Substitutions in a nanobody against bacterial thioredoxin

The target was bacterial thioredoxin: MRLLMIAAMLLLTTTAMAEIPSATDAVISQALTSGKPTVIDLGARTCIPCKKMAPILEGLSREYRSKASVLFIDVHEDKAAASKFRVQMIPTQIFFNGQGKEVKRHVGFMDRTDIVKELKAAGLK

The starting nanobody, numbered sequentially, was: QLQLVESGGGLVQAGGSMRLSCAASRNLDFWIVGWHRQAPGKQRELVAKILNDGTRYADSVKGRFTISRDNTKNTVYLQMNSLKVEDTAVYYCAAHEVTEDPDYWGQGTQVTVSS

Folding the sequences together gives this model.
């Protein structure tokens, strides 16, 4: 008599990280000295265009993790960031080349295709 | 404007150590500061760079050289250990803000490593 094999389906719970965490100064400093292009989105968790950006940034961060830095700064968590990066309106995307130098900035919502275009212009290969 | 003054170069025996200093005329908070070198007959190359606590090194100097900063003195250092004859060059300090132009350069300091 053979035991009935009950196949227990292990439910894979995906942790829903719809947003990347706000970058610390250490993360920013490492990105800008890494030799890779970087995009930093300065925004907030609650603004409507910022919410639309969040899944785009998370997806790009995963896709390009070895070739570019895709960062988010919450200006409410990091109250010095807007002054440090000279940002007056959110969201703002700032693009840095592999030397850590700003080469472009954009105010407002920015879709995936345009972010990738600017990362390529900053040195993404 | 930013002025950069290098010091600490000179003659050293192979295997020895030397520390270069780059004194800035203003605070370097949130500036990228780098050491570059140019050997005779060669192109200038990046040796090391620093932004706050972020660093990057050329492969040829990893594990031998350390870049650091003292914010209270507006000074960036290059500690060079286990020096080789191939490290003989003029060493330049350079800096730029991450959000603005232009690049600023010092006058250079000679490092000579004798066998």
């Amino acid at each position: 008599m053979r035991l009935l094999m009950i196949a227990a389906m292990l439910l894979l719970t995906t942790t829903a990280m719809a947003e990347i965490p706000s970058a610390t100064d250490a993360v920013i400093s490492q990105a800008l000295t890494s030799g890779k292009p970087t995009v930093i989105d300065l925004g907030a968790r609650t603004c409507i265009p910022c919410k639309k950006m969040a899944p785009i940034l998370e997806g790009l961060s995963r896709e390009y993790r070895s070739k570019a830095s895709v960062l988010f700064i919450d200006v409410h968590e990091d109250k010095a960031a807007a002054s440090k990066f000279r940002v007056q309106m959110i969201p703002t995307q700032i693009f840095f080349n592999g030397q850590g130098k700003e080469v472009k900035r954009h105010v407002g919502f920015m879709d995936r295709t345009d972010i990738v275009k600017e990362l390529k212009a900053a040195g993404l290969k | 404007q930013l002025q950069l003054v290098e010091s600490g170069g000179g003659l050293v025996q192979a295997g020895g150590s030397m520390r270069l200093s780059c004194a800035a005329s203003r605070n370097l908070d949130f500036w990228i500061v780098g050491w570059h070198r140019q050997a005779p007959g060669k192109q200038r190359e990046l040796v090391a760079k620093i932004l706050n606590d972020g660093t990057r090194y050329a492969d040829s100097v990893k594990g031998r050289f350390t870049i650091s900063r003292d914010n209270t003195k507006n000074t960036v250092y290059l500690q060079m250990n286990s020096l080789k004859v191939e490290d003989t060059a003029v060493y330049y300090c350079a800096a730029h803000e991450v959000t603005e132009d232009p690049d600023y350069w010092g006058q250079g300091t000679q490092v000579t490593v004798s066998s």

Every structure and outcome here was predicted by computer, with nothing measured in a laboratory.

1. The first trial made L51Y and G54F in the binder's CDR2. L51 had rested against target S29 and L32, with a backbone hydrogen bond to S29, while G54 grazed target S29, Q30 and T33. The predicted interaction suffered greatly, so the starting design remained the parent. No reliable binding pose emerged, suggesting too little room for two aromatic rings against this target helix.

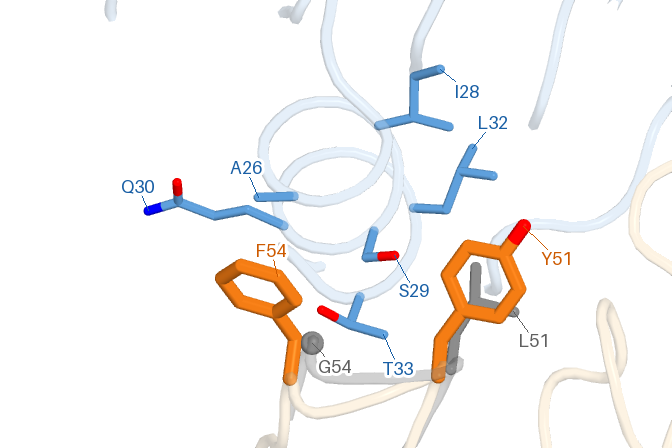
L51Y and G54F near target S29, Q30, L32 and T33, with old side chains gray, new ones orange and target residues blue. Only one of the repeated predictions is pictured each time, with dashes for its possible hydrogen bonds; the text follows the consensus of the predictions, so the two can differ.

2. D53N and T55V changed CDR2 residues that had brushed target Q30 and, for T55, T33. With both present, the modelled grip held about steady, and the parent was kept. N53 lay against target A26 and V55 skimmed T33, so neither the charge nor the hydroxyl seemed essential.

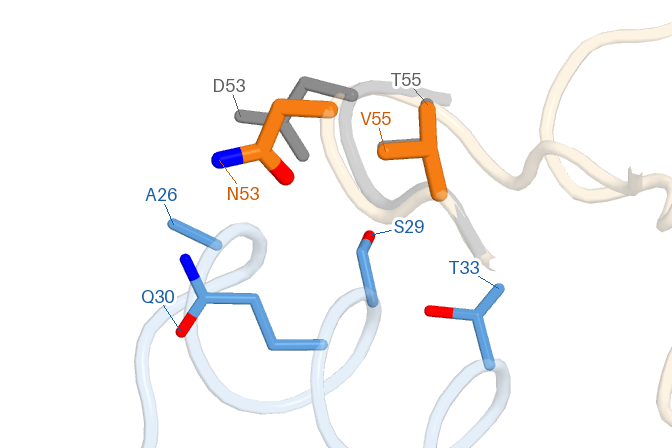
D53N and T55V near target A26, Q30 and T33.

3. E97M and D101Y replaced CDR3 acids that had formed salt bridges with target R86 and K101, respectively. In short, predicted binding hardly changed, and the parent stayed. The new residues only grazed those partners. Binder E100 and D103, which had bridged to the same pair, may have compensated.

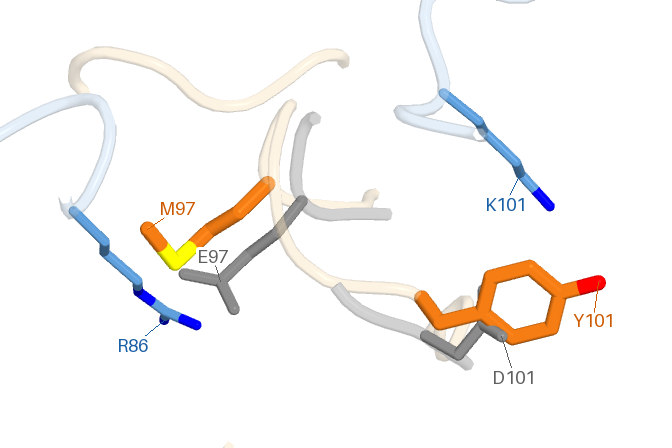
E97M and D101Y near target R86 and K101.

4. H96A and E100D also altered CDR3. H96 had touched target K101 and hydrogen-bonded to the Q99 backbone, while E100 paired with target R86. The variant showed a large loss in computed affinity and was dropped. It could not be placed confidently, perhaps because the shorter side chains no longer reached their partners.

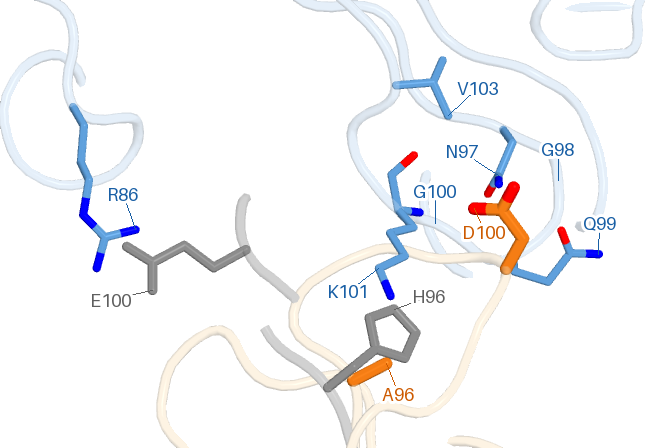
H96A and E100D, overlaid on the parent's pose, near target R86, Q99 and K101.

5. D53E lengthened an acid that had brushed target Q30. R56G removed a CDR2 side chain that had lain along target T33, S34 and G35 and hydrogen-bonded to the S34 backbone. Of the two designs, the parent remained the better predicted binder by far. The variant had no dependable pose, plausibly for want of the arginine.

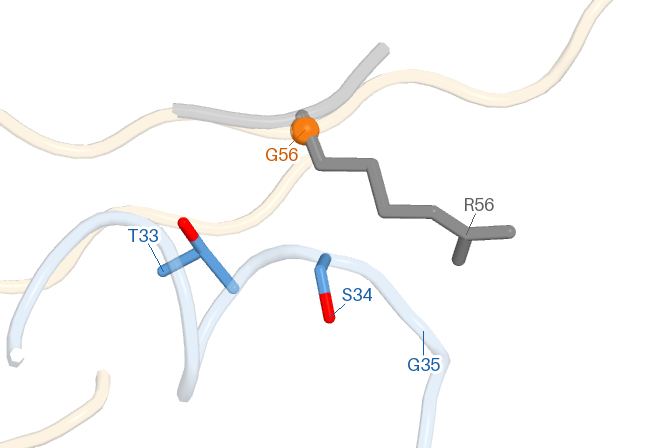
R56G near target T33, S34 and G35.

6. T55Y and V98W introduced large rings. T55 had skimmed target Q30 and T33, while V98 in CDR3 nestled against target L32 and F96 and shared a backbone hydrogen bond with E102. The modelled interaction weakened sharply, and the parent stood. No convincing complex formed. Tryptophan may have overfilled valine's hydrophobic site, though the tyrosine could also have contributed.

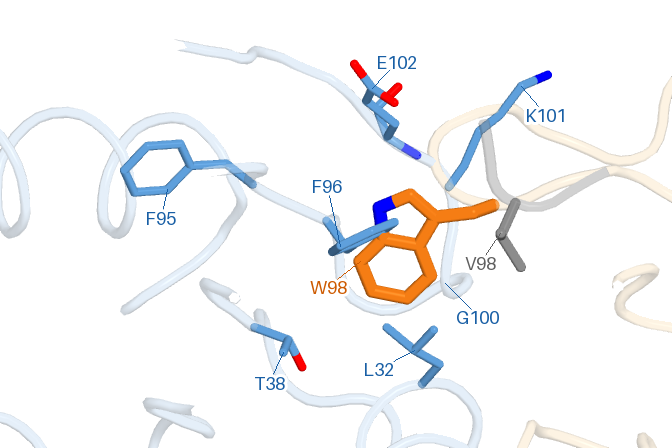
V98W, overlaid on the parent's pose, near target L32, F96 and E102.

7. G54A added a methyl where glycine had grazed target S29, Q30 and T33, and R56G again removed the side chain spanning target T33 to G35. With these present, the predicted hold loosened greatly, and neither was kept. The pose was uncertain. Losing R56, as in trial 5, was the likeliest cause.

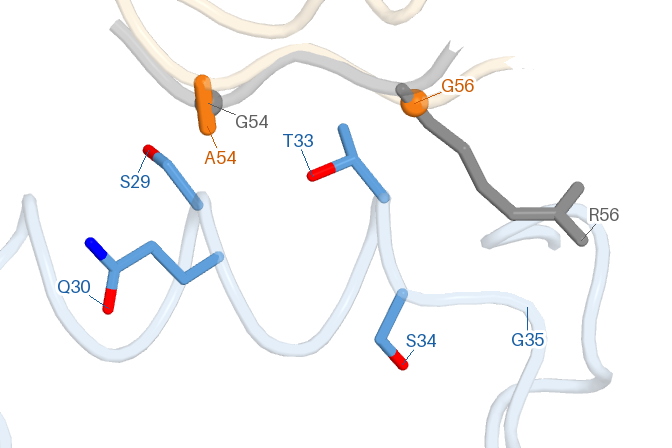
G54A and R56G near target S29, Q30, T33 and S34.

8. H96F replaced the histidine contacting target Q99 and K101, and E100R reversed the charge paired with target R86. The verdict was better predicted binding, and this variant became the parent. Binder F96 lost the hydrogen bond but lay against target G100 and K101, and R100 rested on target R86 despite their like charges. Improved packing may have outweighed the lost polar bonds, although neither substitution was tested alone.

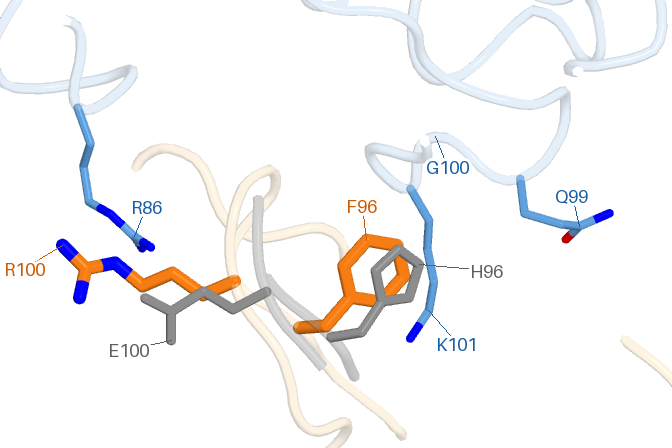
H96F and E100R near target R86, Q99, G100 and K101.

9. F30Y added a hydroxyl to a CDR1 ring that had touched target I28, K84 and F85, while R100Q replaced the arginine against target R86. The variant lost computed affinity and was set aside. Y30 kept the K84 and F85 contacts and hydrogen-bonded to target D25, and binder N52 bonded to target S29, but Q100 made no lasting contact. The new bonds apparently did not repay the lost packing.

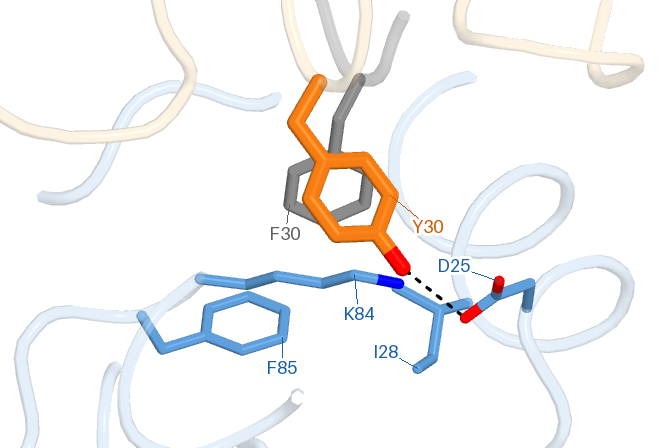
F30Y near target D25, I28, K84 and F85.

10. G54K and R56K put lysines where glycine had skimmed the target helix and arginine had held target T33 to G35. Between parent and variant, the prediction favored the parent. K54 met target A26, S29 and Q30, but K56 touched only S34, without the hydrogen bond. The bond to target S29 passed from binder L51 to N52, and binder D101 lost its salt bridge. Lysine seemed a poor substitute for arginine's broad guanidinium group.

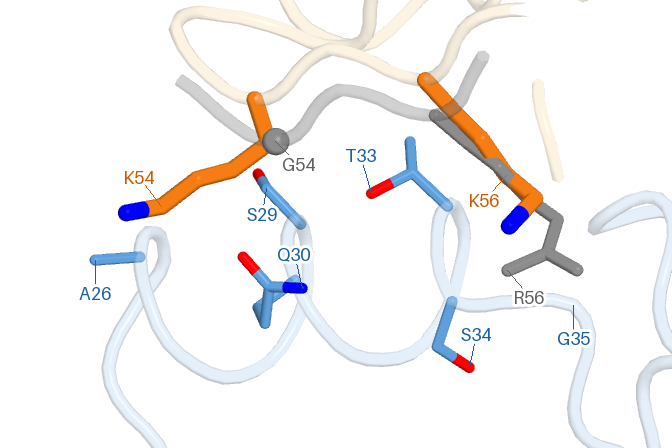
G54K and R56K near target A26, S29, Q30 and S34.

11. I32P changed a CDR1 residue lying against target G100, and R56H replaced the arginine bonded to target S34. The predicted interaction deteriorated badly, leaving the parent in place. No trustworthy pose was found. Proline may have distorted CDR1, and histidine may have lacked arginine's reach.

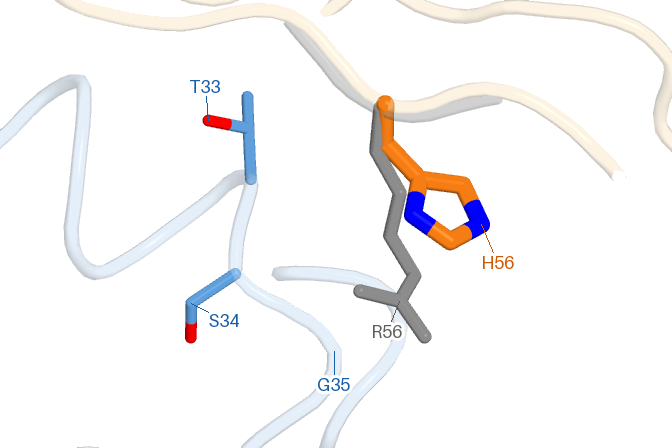
R56H, overlaid on the parent's pose, near target T33, S34 and G35.

12. N52S and G54A altered CDR2 residues that had lightly touched target S29 and, for G54, Q30 and T33. With both present, the modelled hold tightened, making this the new parent. S52 still only grazed S29, while A54 settled against all three. Binder F30 lost its contact with target I28, and L51 its bond to S29. A methyl plausibly filled a small gap, though serine's share was unknown.

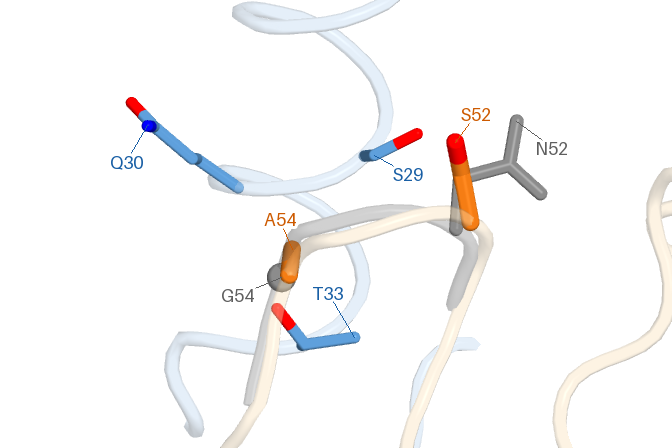
N52S and G54A near target S29, Q30 and T33.

13. F30Y and I32S changed the ring against target K84 and F85 and the side chain against target G100. In brief, much worse binding was expected, and the pair was discarded. Y30 kept only K84, and S32 had no stable contact. Binder K49 left target T33, and R56 lost its hydrogen bond. Despite new contacts at binder L51 and V98, weaker hydrophobic packing probably unsettled the interface.

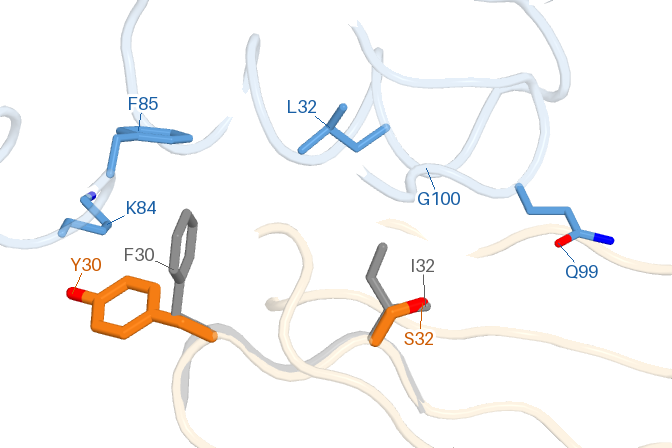
F30Y and I32S near target K84, F85 and G100.

14. A54H and R56H replaced the methyl against target S29, Q30 and T33 and the arginine along target T33 to G35. Computed affinity fell steeply, and the parent was retained. The variant lacked a clear pose, possibly through crowding at binder position 54, loss of the arginine, or both.

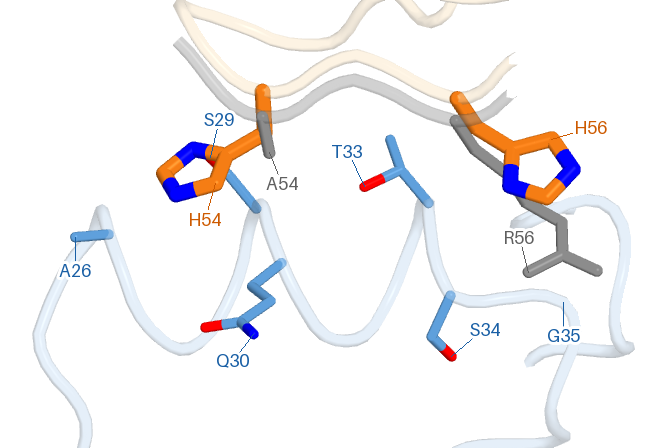
A54H and R56H near target S29, Q30, T33 and S34.

15. S52P replaced a serine grazing target S29, and F96S removed the binder's ring from target G100 and K101. Of the two designs, the parent was predicted to bind far better and was kept. No credible pose emerged. Serine was perhaps too small, like alanine in trial 4, and proline may have strained CDR2.

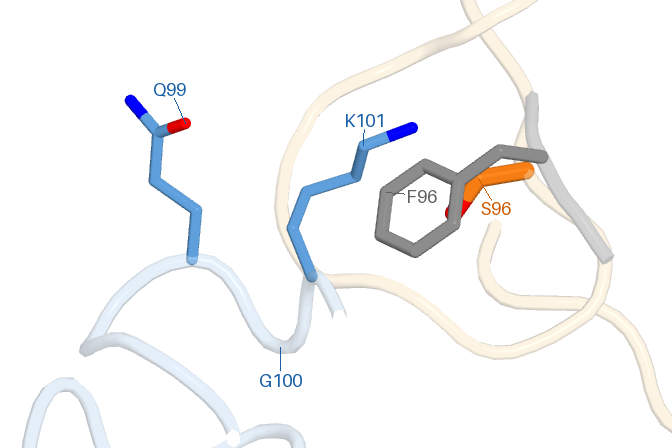
F96S, overlaid on the parent's pose, near target Q99, G100 and K101.

16. W31F changed a CDR1 residue with no persistent target contact, and S52D replaced the serine brushing target S29. The predicted interaction benefited, and both were carried forward. D52 hydrogen-bonded to S29, while F31 still made no steady contact. A carboxylate accepting a bond from serine could explain the gain, but an indirect effect of F31 remained possible.

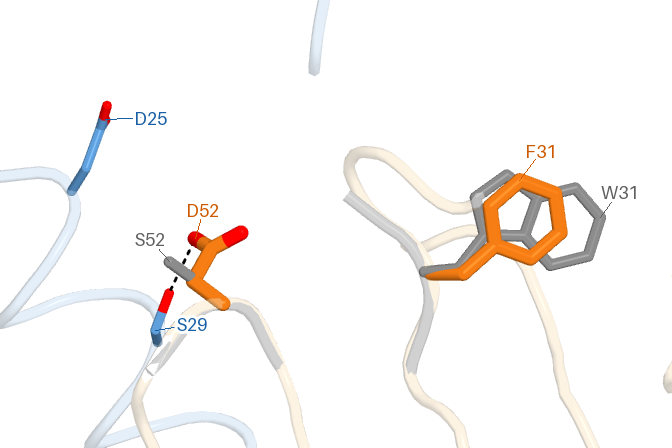
W31F and S52D with target D25 and S29.

The best design came from trial 16. It carried W31F, N52D, G54A, H96F and E100R and was predicted to bind far better than the start, with a confidently modelled interface.

Its sequence was: QLQLVESGGGLVQAGGSMRLSCAASRNLDFFIVGWHRQAPGKQRELVAKILDDATRYADSVKGRFTISRDNTKNTVYLQMNSLKVEDTAVYYCAAFEVTRDPDYWGQGTQVTVSS

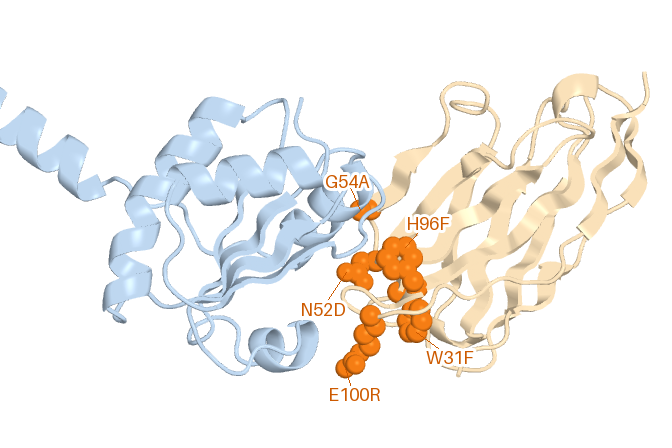
The final complex, with the target pale blue, the binder pale orange and side chains that differ from the start as orange spheres.

Because substitutions came in pairs, the preference at each position was an inference. Along target S29 to G35, the predictions favored a compact CDR2: leucine at 51, a hydrogen-bond acceptor at 52, alanine at 54 and arginine at 56. Every variant lacking R56 fared worse. They also favored hydrophobic packing, with binder F30 against target K84 and F85, binder I32 and F96 against the target loop around G100, and binder V98 against target L32 and F96.

Target R86 accepted packing from binder R100 and hydrogen bonds from binder T99, with no salt bridge required, while target K101 paired with binder D101 and D103. Binder positions 53, 55, 97 and 101 each tolerated a substitution. The predictions disfavored variants with aromatic rings at binder positions 51, 54 or 98, tyrosine at 30, small residues at 32 or 96, or proline at 32 or 52.